# Fitting a minibinder to the helical face of a UPF0178 protein

The site on UPF0178 protein EL26_14940, from Tumebacillus, poses a problem of mixed chemistry. Its helices expose leucines, methionines and glycines, with arginines and acidic residues close by. A binder has to cover the nonpolar surface while leaving those charges either solvated or paired.

Target sequence: MTLQIWIDGDGCPRGAVQFTLEEGERRGLDVWLVTNVHHEQQAQNRLVVDGHAQAVDLAILNRLKAGDVVITQDIGLAAMVLGRRGYALHPNGTEYDSGSMPLLLEMRESAAKHRRGGGRTRGPKKRSNEDQEKFQSCLAGVLDKIGGYE

Starting minibinder, 91 residues: SSAAELAKRLASEGTATDALQIIFGFAMSMPPEFIREVAKAYADVFAKDPEGREVLRKGRELAEKYLKDDPELYDALMKVFDELEAKVEAQ

Modelled complex:
């Protein structure tokens, strides 16, 4: 079975989108960029959805198959992807814990405490070169692992 | 709603553990009123899975441990677990 890669394009760093598109092309995998708005990066497969904040999540989940890979910063979407037996990766180079709900809930709680605790609240932390390198290694490693038996 | 319709289309493919993970995913992404509709779509999965009762117990423990700082969400999930348990018991 040939896996597909889904990018939750809302808020995903451009470097993560670009690397994922390039890596999918290198491996002969379909990569879908799903956004609420037109994204300036060109993608072989693009799905632009109209509407509310959950439209991207629903579009991905409607089309997701077991074994697919999803790139997302949204912990709720990641949890649902894992429940569908997919793989979920954060653009910072972290694979969401496969099958472990406690870790996902801890990640949610930590994010909520940061906002409430008066930490830096100017929006998402700026992405570092280390984050990009971690992401590239994480995605390549996951694809090597699961793509080896197609 | 469209979330509930999605959940219904997907509910026949998983275990109780998979369903629990999806319910928590919706809870983290959606307003609390949508959780009941999603949970209704998964009631049969919990009833048919031999592990369903234990998975619901684990779901309550997770909500108690991690969601007490969000009382609207906590209350909505606990009601959902009560309803799912009632349906499992009715089988």
């Amino acid at each position: 079975m040939t896996l597909q890669i889904w990018i939750d394009g809302d808020g995903c760093p451009r470097g993560a989108v670009q690397f994922t598109l390039e890596e999918g092309e290198r491996r002969g995998l379909d990569v879908w960029l799903v956004t609420n708005v037109h994204h300036e990066q060109q993608a072989q497969n693009r799905l632009v959805v109209d509407g509310h904040a959950q439209a991207v999540d629903l579009a991905i989940l409607n089309r997701l198959k077991a074994g697919d890979v999803v790139i997302t910063q949204d912990i709720g979407l990641a949890a649902m992807v894992l429940g569908r037996r997919g793989y979920a990766l954060h653009p910072n180079g972290t694979e969401y814990d496969s099958g472990s709900m406690p870790l996902l809930l801890e990640m949610r709680e930590s994010a909520a405490k940061h906002r409430r605790g008066g930490g830096r609240t100017r929006g998402p932390k700026k992405r570092s070169n280390e984050d990009q390198e971690k992401f590239q290694s994480c995605l390549a490693g996951v694809l090597d692992k699961i793509g080896g038996y197609e | 709603s469209s979330a509930a319709e999605l959940a219904k289309r997907l509910a026949s493919e998983g275990t109780a553990t998979d369903a629990l993970q999806i319910i928590f995913g919706f809870a983290m992404s959606m307003p609390p009123e949508f959780i009941r509709e999603v949970a209704k779509a998964y009631a049969d999965v919990f009833a048919k899975d031999p592990e369903g009762r234990e998975v619901l117990r684990k779901g309550r423990e997770l909500a108690e441990k991690y969601l007490k700082d969000d009382p609207e969400l906590y209350d909505a999930l606990m009601k959902v677990f009560d309803e799912l348990e009632a349906k499992v018991e009715a089988q």

All structures here are computed rather than measured, so every effect on binding is a prediction.

In the starting model, binder helix 2 lies across target Gly76, Met80, Gly83 and Met101. Helix 1 meets target Leu58, Leu61, Asn62 and Arg84, while helix 4 and the following loop cover the area around target Leu105. Each step makes one or more replacements in the best design so far.

## Helix 2 and its flanking helices

Step 1. The Q21F, M28K, Y66F variant is predicted to bind the target far worse. Originally, binder Gln21 rests against target Leu82, Gly83 and Met101, and binder Met28, also on helix 2, lies among target Ile75, Gly76, Leu105 and Arg108. Tyr66, on binder helix 4, hydrogen-bonds to target Glu106. The variant cannot be placed reliably, so its contacts are unknown. Lysine would bring a positive charge near Arg108, and Phe66 lacks the hydrogen-bonding hydroxyl, but no single replacement can be blamed.

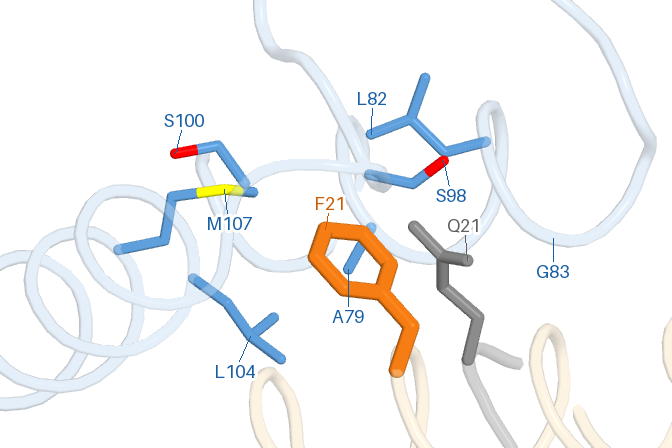
Q21F near target Ala79, Leu82, Gly83 and Ser98, with the old side chain gray, the new one orange and target residues blue. In every panel, a dashed line is a polar contact in that particular model; the discussion ignores those that don't recur across predictions.

Step 2. Evaluated I22S. Predicted verdict: a loss. Ile22, on binder helix 2, covers target Met80, Gly83 and Arg84, and with serine there the model finds no dependable arrangement. Glycine leaves room on a helix surface for a partner's side chain, and small, polar serine probably fills that room poorly.

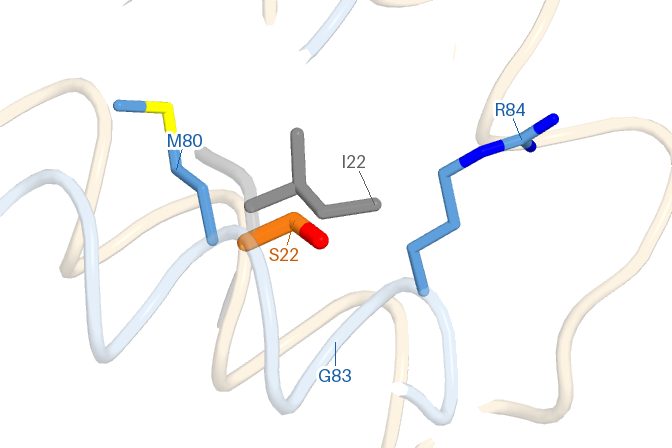
I22S beside target Met80, Gly83 and Arg84.

Step 3. Summary for L10E: a predicted setback. Leu10, on binder helix 1, leans against target Arg84. Glutamate might seem a natural partner for arginine, yet the variant's placement is uncertain. Arginine also has a hydrocarbon stem, and nonpolar contact with it may be worth more here than a possible charge pair.

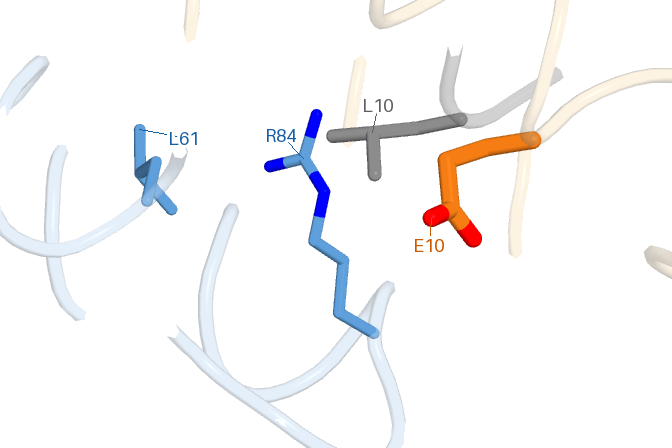
L10E with target Leu61 and Arg84.

Step 4. The calculations indicate that D18Y strongly disfavors complex formation. Asp18, on binder helix 2, forms a salt bridge with target Arg85, and no trustworthy complex emerges with tyrosine. The replacement removes a charge and adds a bulky ring, and this step cannot separate the two effects.

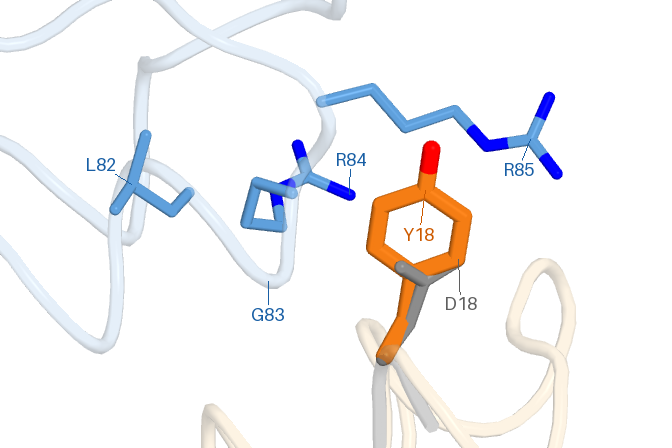
D18Y near target Leu82, Gly83, Arg84 and Arg85.

Step 5. The A3Y, I22Q, G25S variant's computed binding falls far short of the best design so far. Ala3, on binder helix 1, only grazes target Leu58, and Gly25, on helix 2, sits just within reach of target Gly76, Ala79 and Met80. The new geometry is unresolved. Serine may crowd the closely approaching helices, and glutamine makes binder position 22 polar, but their individual costs are unknown.

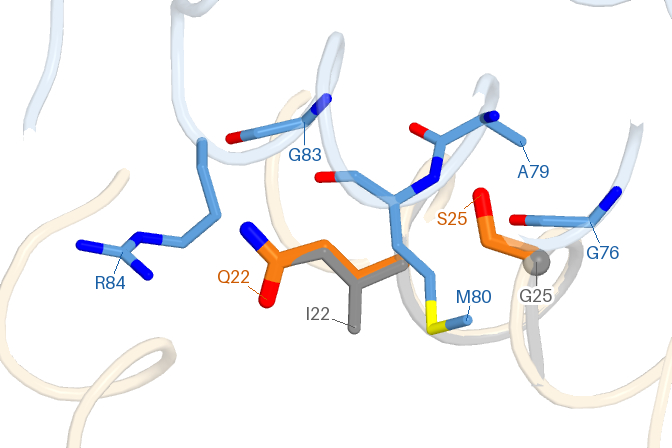
I22Q and G25S, with the variant laid onto the earlier design's pose, near target Gly76, Ala79, Met80 and Gly83.

Step 6. Swap in A3S and L62F, and the design ends up a much weaker binder by prediction. Leu62, on binder helix 4, nestles against target Met101, Pro102 and Leu105, whereas binder Ala3 is peripheral. A rigid ring may not fit where leucine does, although that remains a guess with paired replacements and no reliable structure.

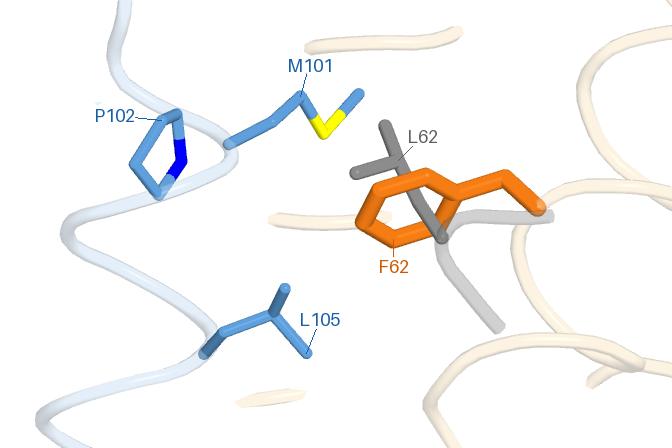
L62F against target Met101, Pro102 and Leu105.

Step 7. The I22L, Y66F variant is predicted to bind far worse. Both replacements look conservative, yet the binder no longer settles convincingly on the target. Leucine branches differently from isoleucine over target Met80 and Gly83. Phenylalanine keeps the ring that meets target Pro102 and Leu105, but cannot hydrogen-bond to Glu106. Either difference could matter. The starting sequence remains the best design so far.

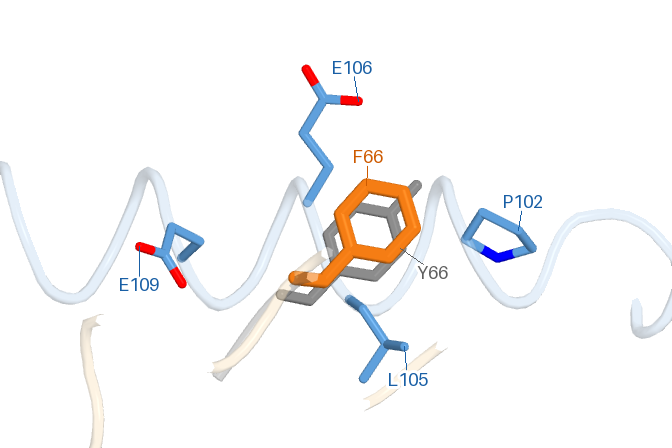
Y66F with target Pro102, Leu105, Glu106 and Glu109.

## The loop after helix 2

Step 8. Evaluated M30F. Predicted verdict: a gain. Binder Met30 touches target Gln54 and Leu58 from the loop. Phenylalanine keeps both contacts and also reaches target Met80. Its broad ring plausibly joins the nonpolar surfaces of neighboring target helices into one covered patch. Phe30 is carried forward.

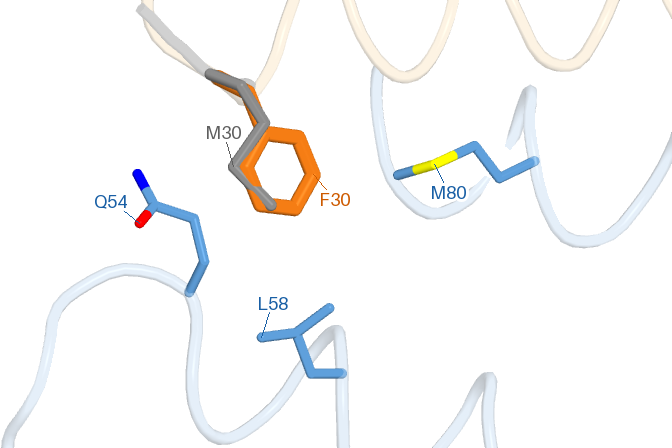
M30F among target Gln54, Leu58 and Met80.

## The contact face of helix 2

Step 9. Summary for I22D: a large predicted setback. Binder Ile22 now lies against target Met80 and Gly83, and the aspartate variant has no well-defined position on the target. Burying a carboxylate there would cost it its surrounding water. Together with I22S, this suggests that the position needs nonpolar bulk.

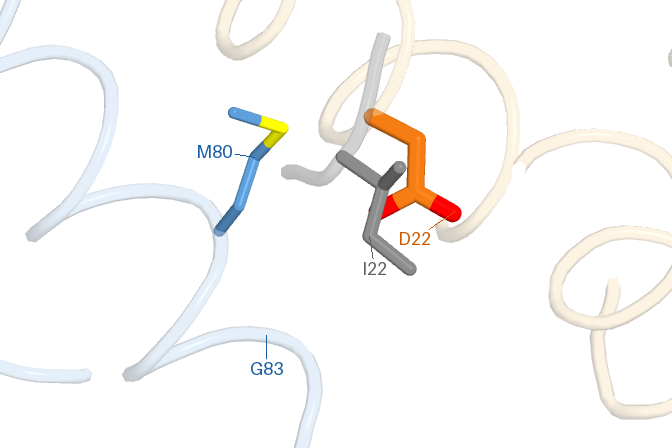
I22D beside target Met80 and Gly83.

Step 10. The calculations indicate that D18N, Q21M and Y42H together favor complex formation. Binder Asn18 stays against target Gly83 but gives up the salt bridge to Arg85. Binder Met21 keeps target Leu82 and Met101 while dropping glutamine's contacts with Ala79 and Gly83, and binder Ile22 loses touch with target Met80. Position 42, on binder helix 3, has no lasting contact before or after.

The contacts alone do not explain the gain, though methionine may suit its nonpolar neighbors better than an amide does. The salt bridge appears dispensable in this combination, which hints that bulk contributes to the D18Y result. All three replacements are kept.

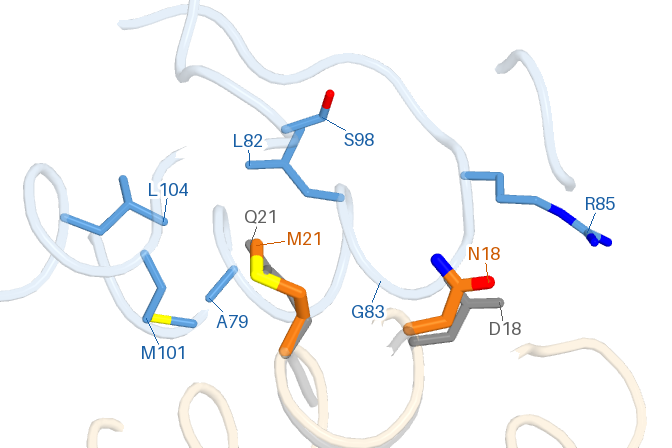
Q21M and D18N near target Leu82, Gly83, Arg85 and Met101.

Step 11. The I22F, G25T variant's modeled binding greatly underperforms the best design so far. Binder Ile22 sits over target Gly83, and binder Gly25 skims target Gly76, Ala79 and Met80. Both replacements add volume, and no credible complex results. They may hold the helices apart, though neither is tested alone.

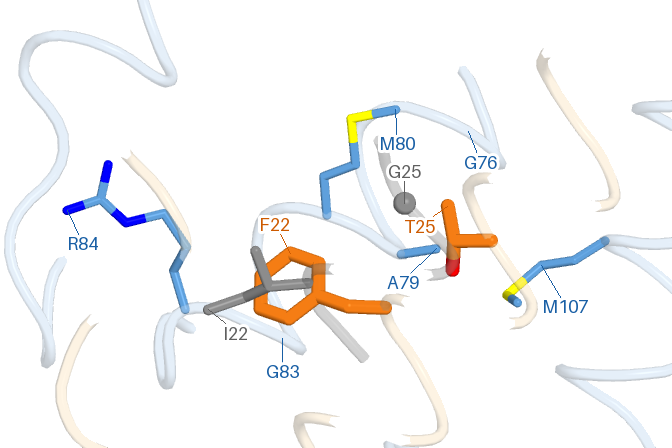
I22F and G25T facing target Gly76, Ala79, Met80 and Gly83.

Step 12. Swap in A3G, M21I and M28Q, and the expected binding ends up much weaker. Binder Ala3 has no steady partner, but Met21 meets target Leu82 and Met101, and binder Met28 occupies the patch around target Ile75 and Leu105. The variant's contacts cannot be read reliably. Glycine may loosen helix 1, isoleucine lacks methionine's reach, and glutamine adds polarity, so several causes are possible.

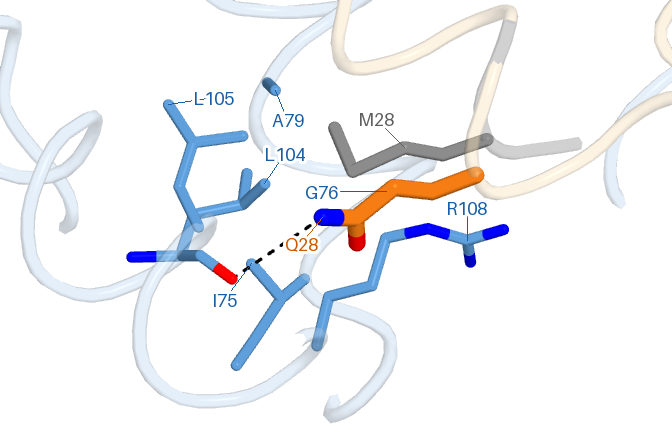
M28Q near target Ile75, Gly76, Leu105 and Arg108.

## The patches around target Leu58 and Met101

Step 13. The A3F variant is predicted to bind the target better. Where alanine makes no persistent contact, Phe3 reaches from binder helix 1 to target Leu58. Nearby, binder Ser29 trades its backbone hydrogen bond with target Gln54 for a hydrogen bond to Asp74, and binder Phe30 gains contact with target Asp57. The benefit may come from both the added nonpolar cover and this adjustment. The earlier tyrosine at position 3 comes with other replacements, so it does not argue against a ring. Phe3 is carried forward.

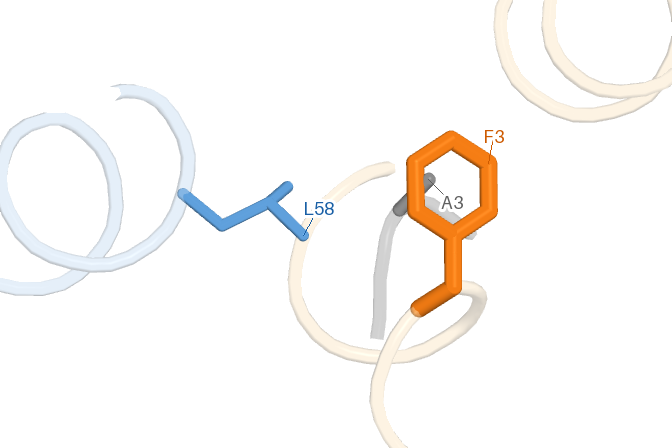
A3F beside target Leu58.

Step 14. Evaluated M21Q. Predicted verdict: a loss. The restored binder glutamine keeps methionine's contacts with target Leu82 and Met101, adds Gly83 and hydrogen-bonds to the backbone of Ser98. Binder Phe30 meanwhile loses target Asp57. The new hydrogen bond may not repay the cost of taking an amide out of water. This reversal isolates position 21 and supports Met21, which stays.

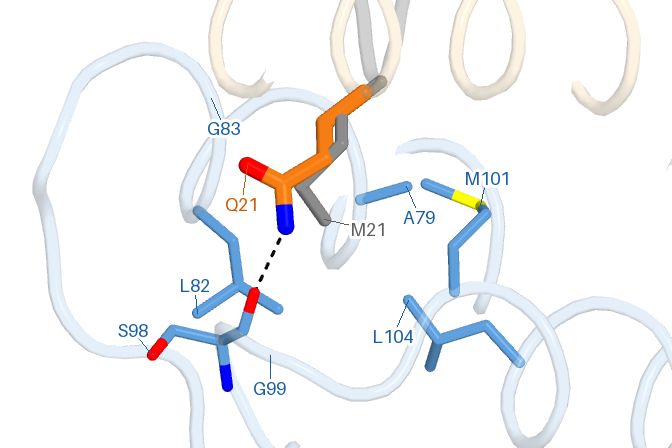
M21Q with target Leu82, Gly83, Ser98 and Met101.

## The end of helix 2 and the binder loops

Step 15. Summary for S29A with F30Y: a large predicted setback. Binder Ala29 cannot make serine's hydrogen bond to target Asp74 and only brushes Gly76 and Met80. Binder Tyr30 retains target Gln54 and Met80 but loses Asp57 and Leu58, perhaps because its hydroxyl shifts the ring. A new contact between binder Met21 and target Ser98 does not compensate. The polar and nonpolar losses arrive together, so their shares are unknown.

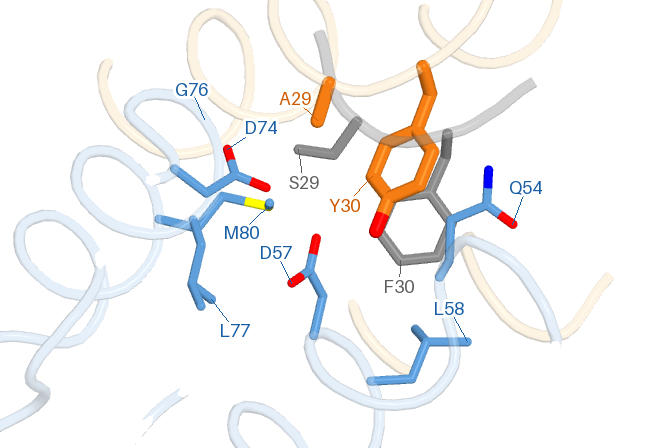
F30Y and S29A among target Gln54, Asp57, Leu58, Asp74 and Met80.

Step 16. The calculations indicate that F3A with M28Q disfavors complex formation. Binder position 3 loses target Leu58, which binder Leu6 now touches. Binder Ser29 returns from target Asp74 to Gln54, while Phe30 leaves target Asp57 and Met21 gains target Ser98. Binder Gln28 keeps target Ile75, Gly76 and Arg108 and hydrogen-bonds to that arginine, but loses Leu105. Undoing A3F could account for the loss by itself, so the effect of glutamine remains uncertain. Neither replacement is kept.

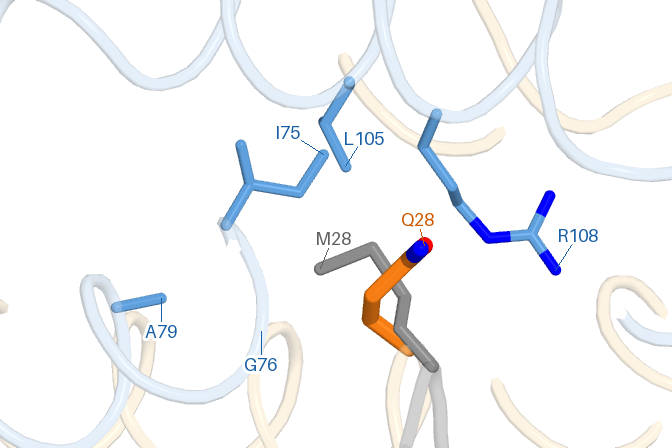
M28Q beside target Ile75, Gly76, Ala79, Leu105 and Arg108.

Step 17. The S12E, L67F variant's predicted binding outperforms the best design so far. Both positions lie in binder loops. Leu67 by now makes only glancing contact with target Leu105 and Arg108, whereas Phe67 settles against Leu105. Ser12 has no regular partner, and Glu12 just reaches target Arg84 and Arg85. Binder Asp70 loses its salt bridge to target Arg108. Better cover of Leu105, attraction to the arginines near Glu12, or both may outweigh that loss. Both replacements are kept.

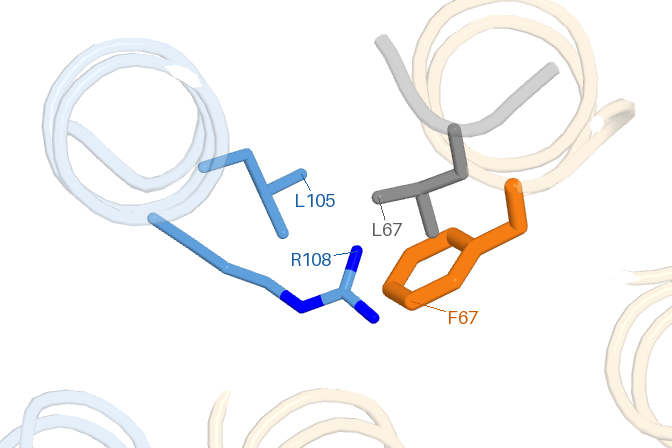
L67F with target Leu105 and Arg108.

## The interface as a whole

The best design overall carries A3F, S12E, D18N, Q21M, M30F, Y42H and L67F. It is predicted to bind far better than the start, and its interface is modeled with confidence.

Final sequence: SSFAELAKRLAEEGTATNALMIIFGFAMSFPPEFIREVAKAHADVFAKDPEGREVLRKGRELAEKYFKDDPELYDALMKVFDELEAKVEAQ

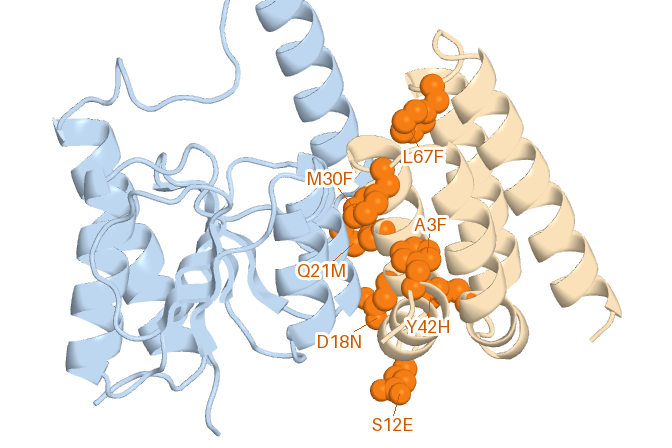
The final complex, with the target pale blue, the binder pale orange and side chains that differ from the start as orange spheres.

The predictions favor well-fitted nonpolar cover. The clearest evidence supports binder Phe3 on target Leu58, binder Phe30 across target Leu58 and Met80, and binder Met21 against target Leu82 and Met101. Single replacements also support keeping binder Ile22 over target Gly83 and binder Leu10 against target Arg84. Binder Met28, Leu62, Tyr66 and Phe67 surround target Leu105, though their individual contributions are not isolated.

The favored design also has hydrogen bonds from binder Arg9, Ser29 and Tyr66 to target Asn62, Asp74 and Glu106, respectively, and a salt bridge from binder Glu13 to target Arg85. An added hydrogen bond does not guarantee better predicted binding, however, and a salt bridge can be lost in an improving step.

On the binder, the predictions argue against serine or aspartate at position 22, glutamate at 10, tyrosine at 18 and glutamine in place of Met21. More tentatively, since the evidence comes from combined replacements, they favor leaving Gly25 small, keeping positive charge out of position 28, avoiding a ring at 62, and retaining Ser29 next to a phenylalanine at 30.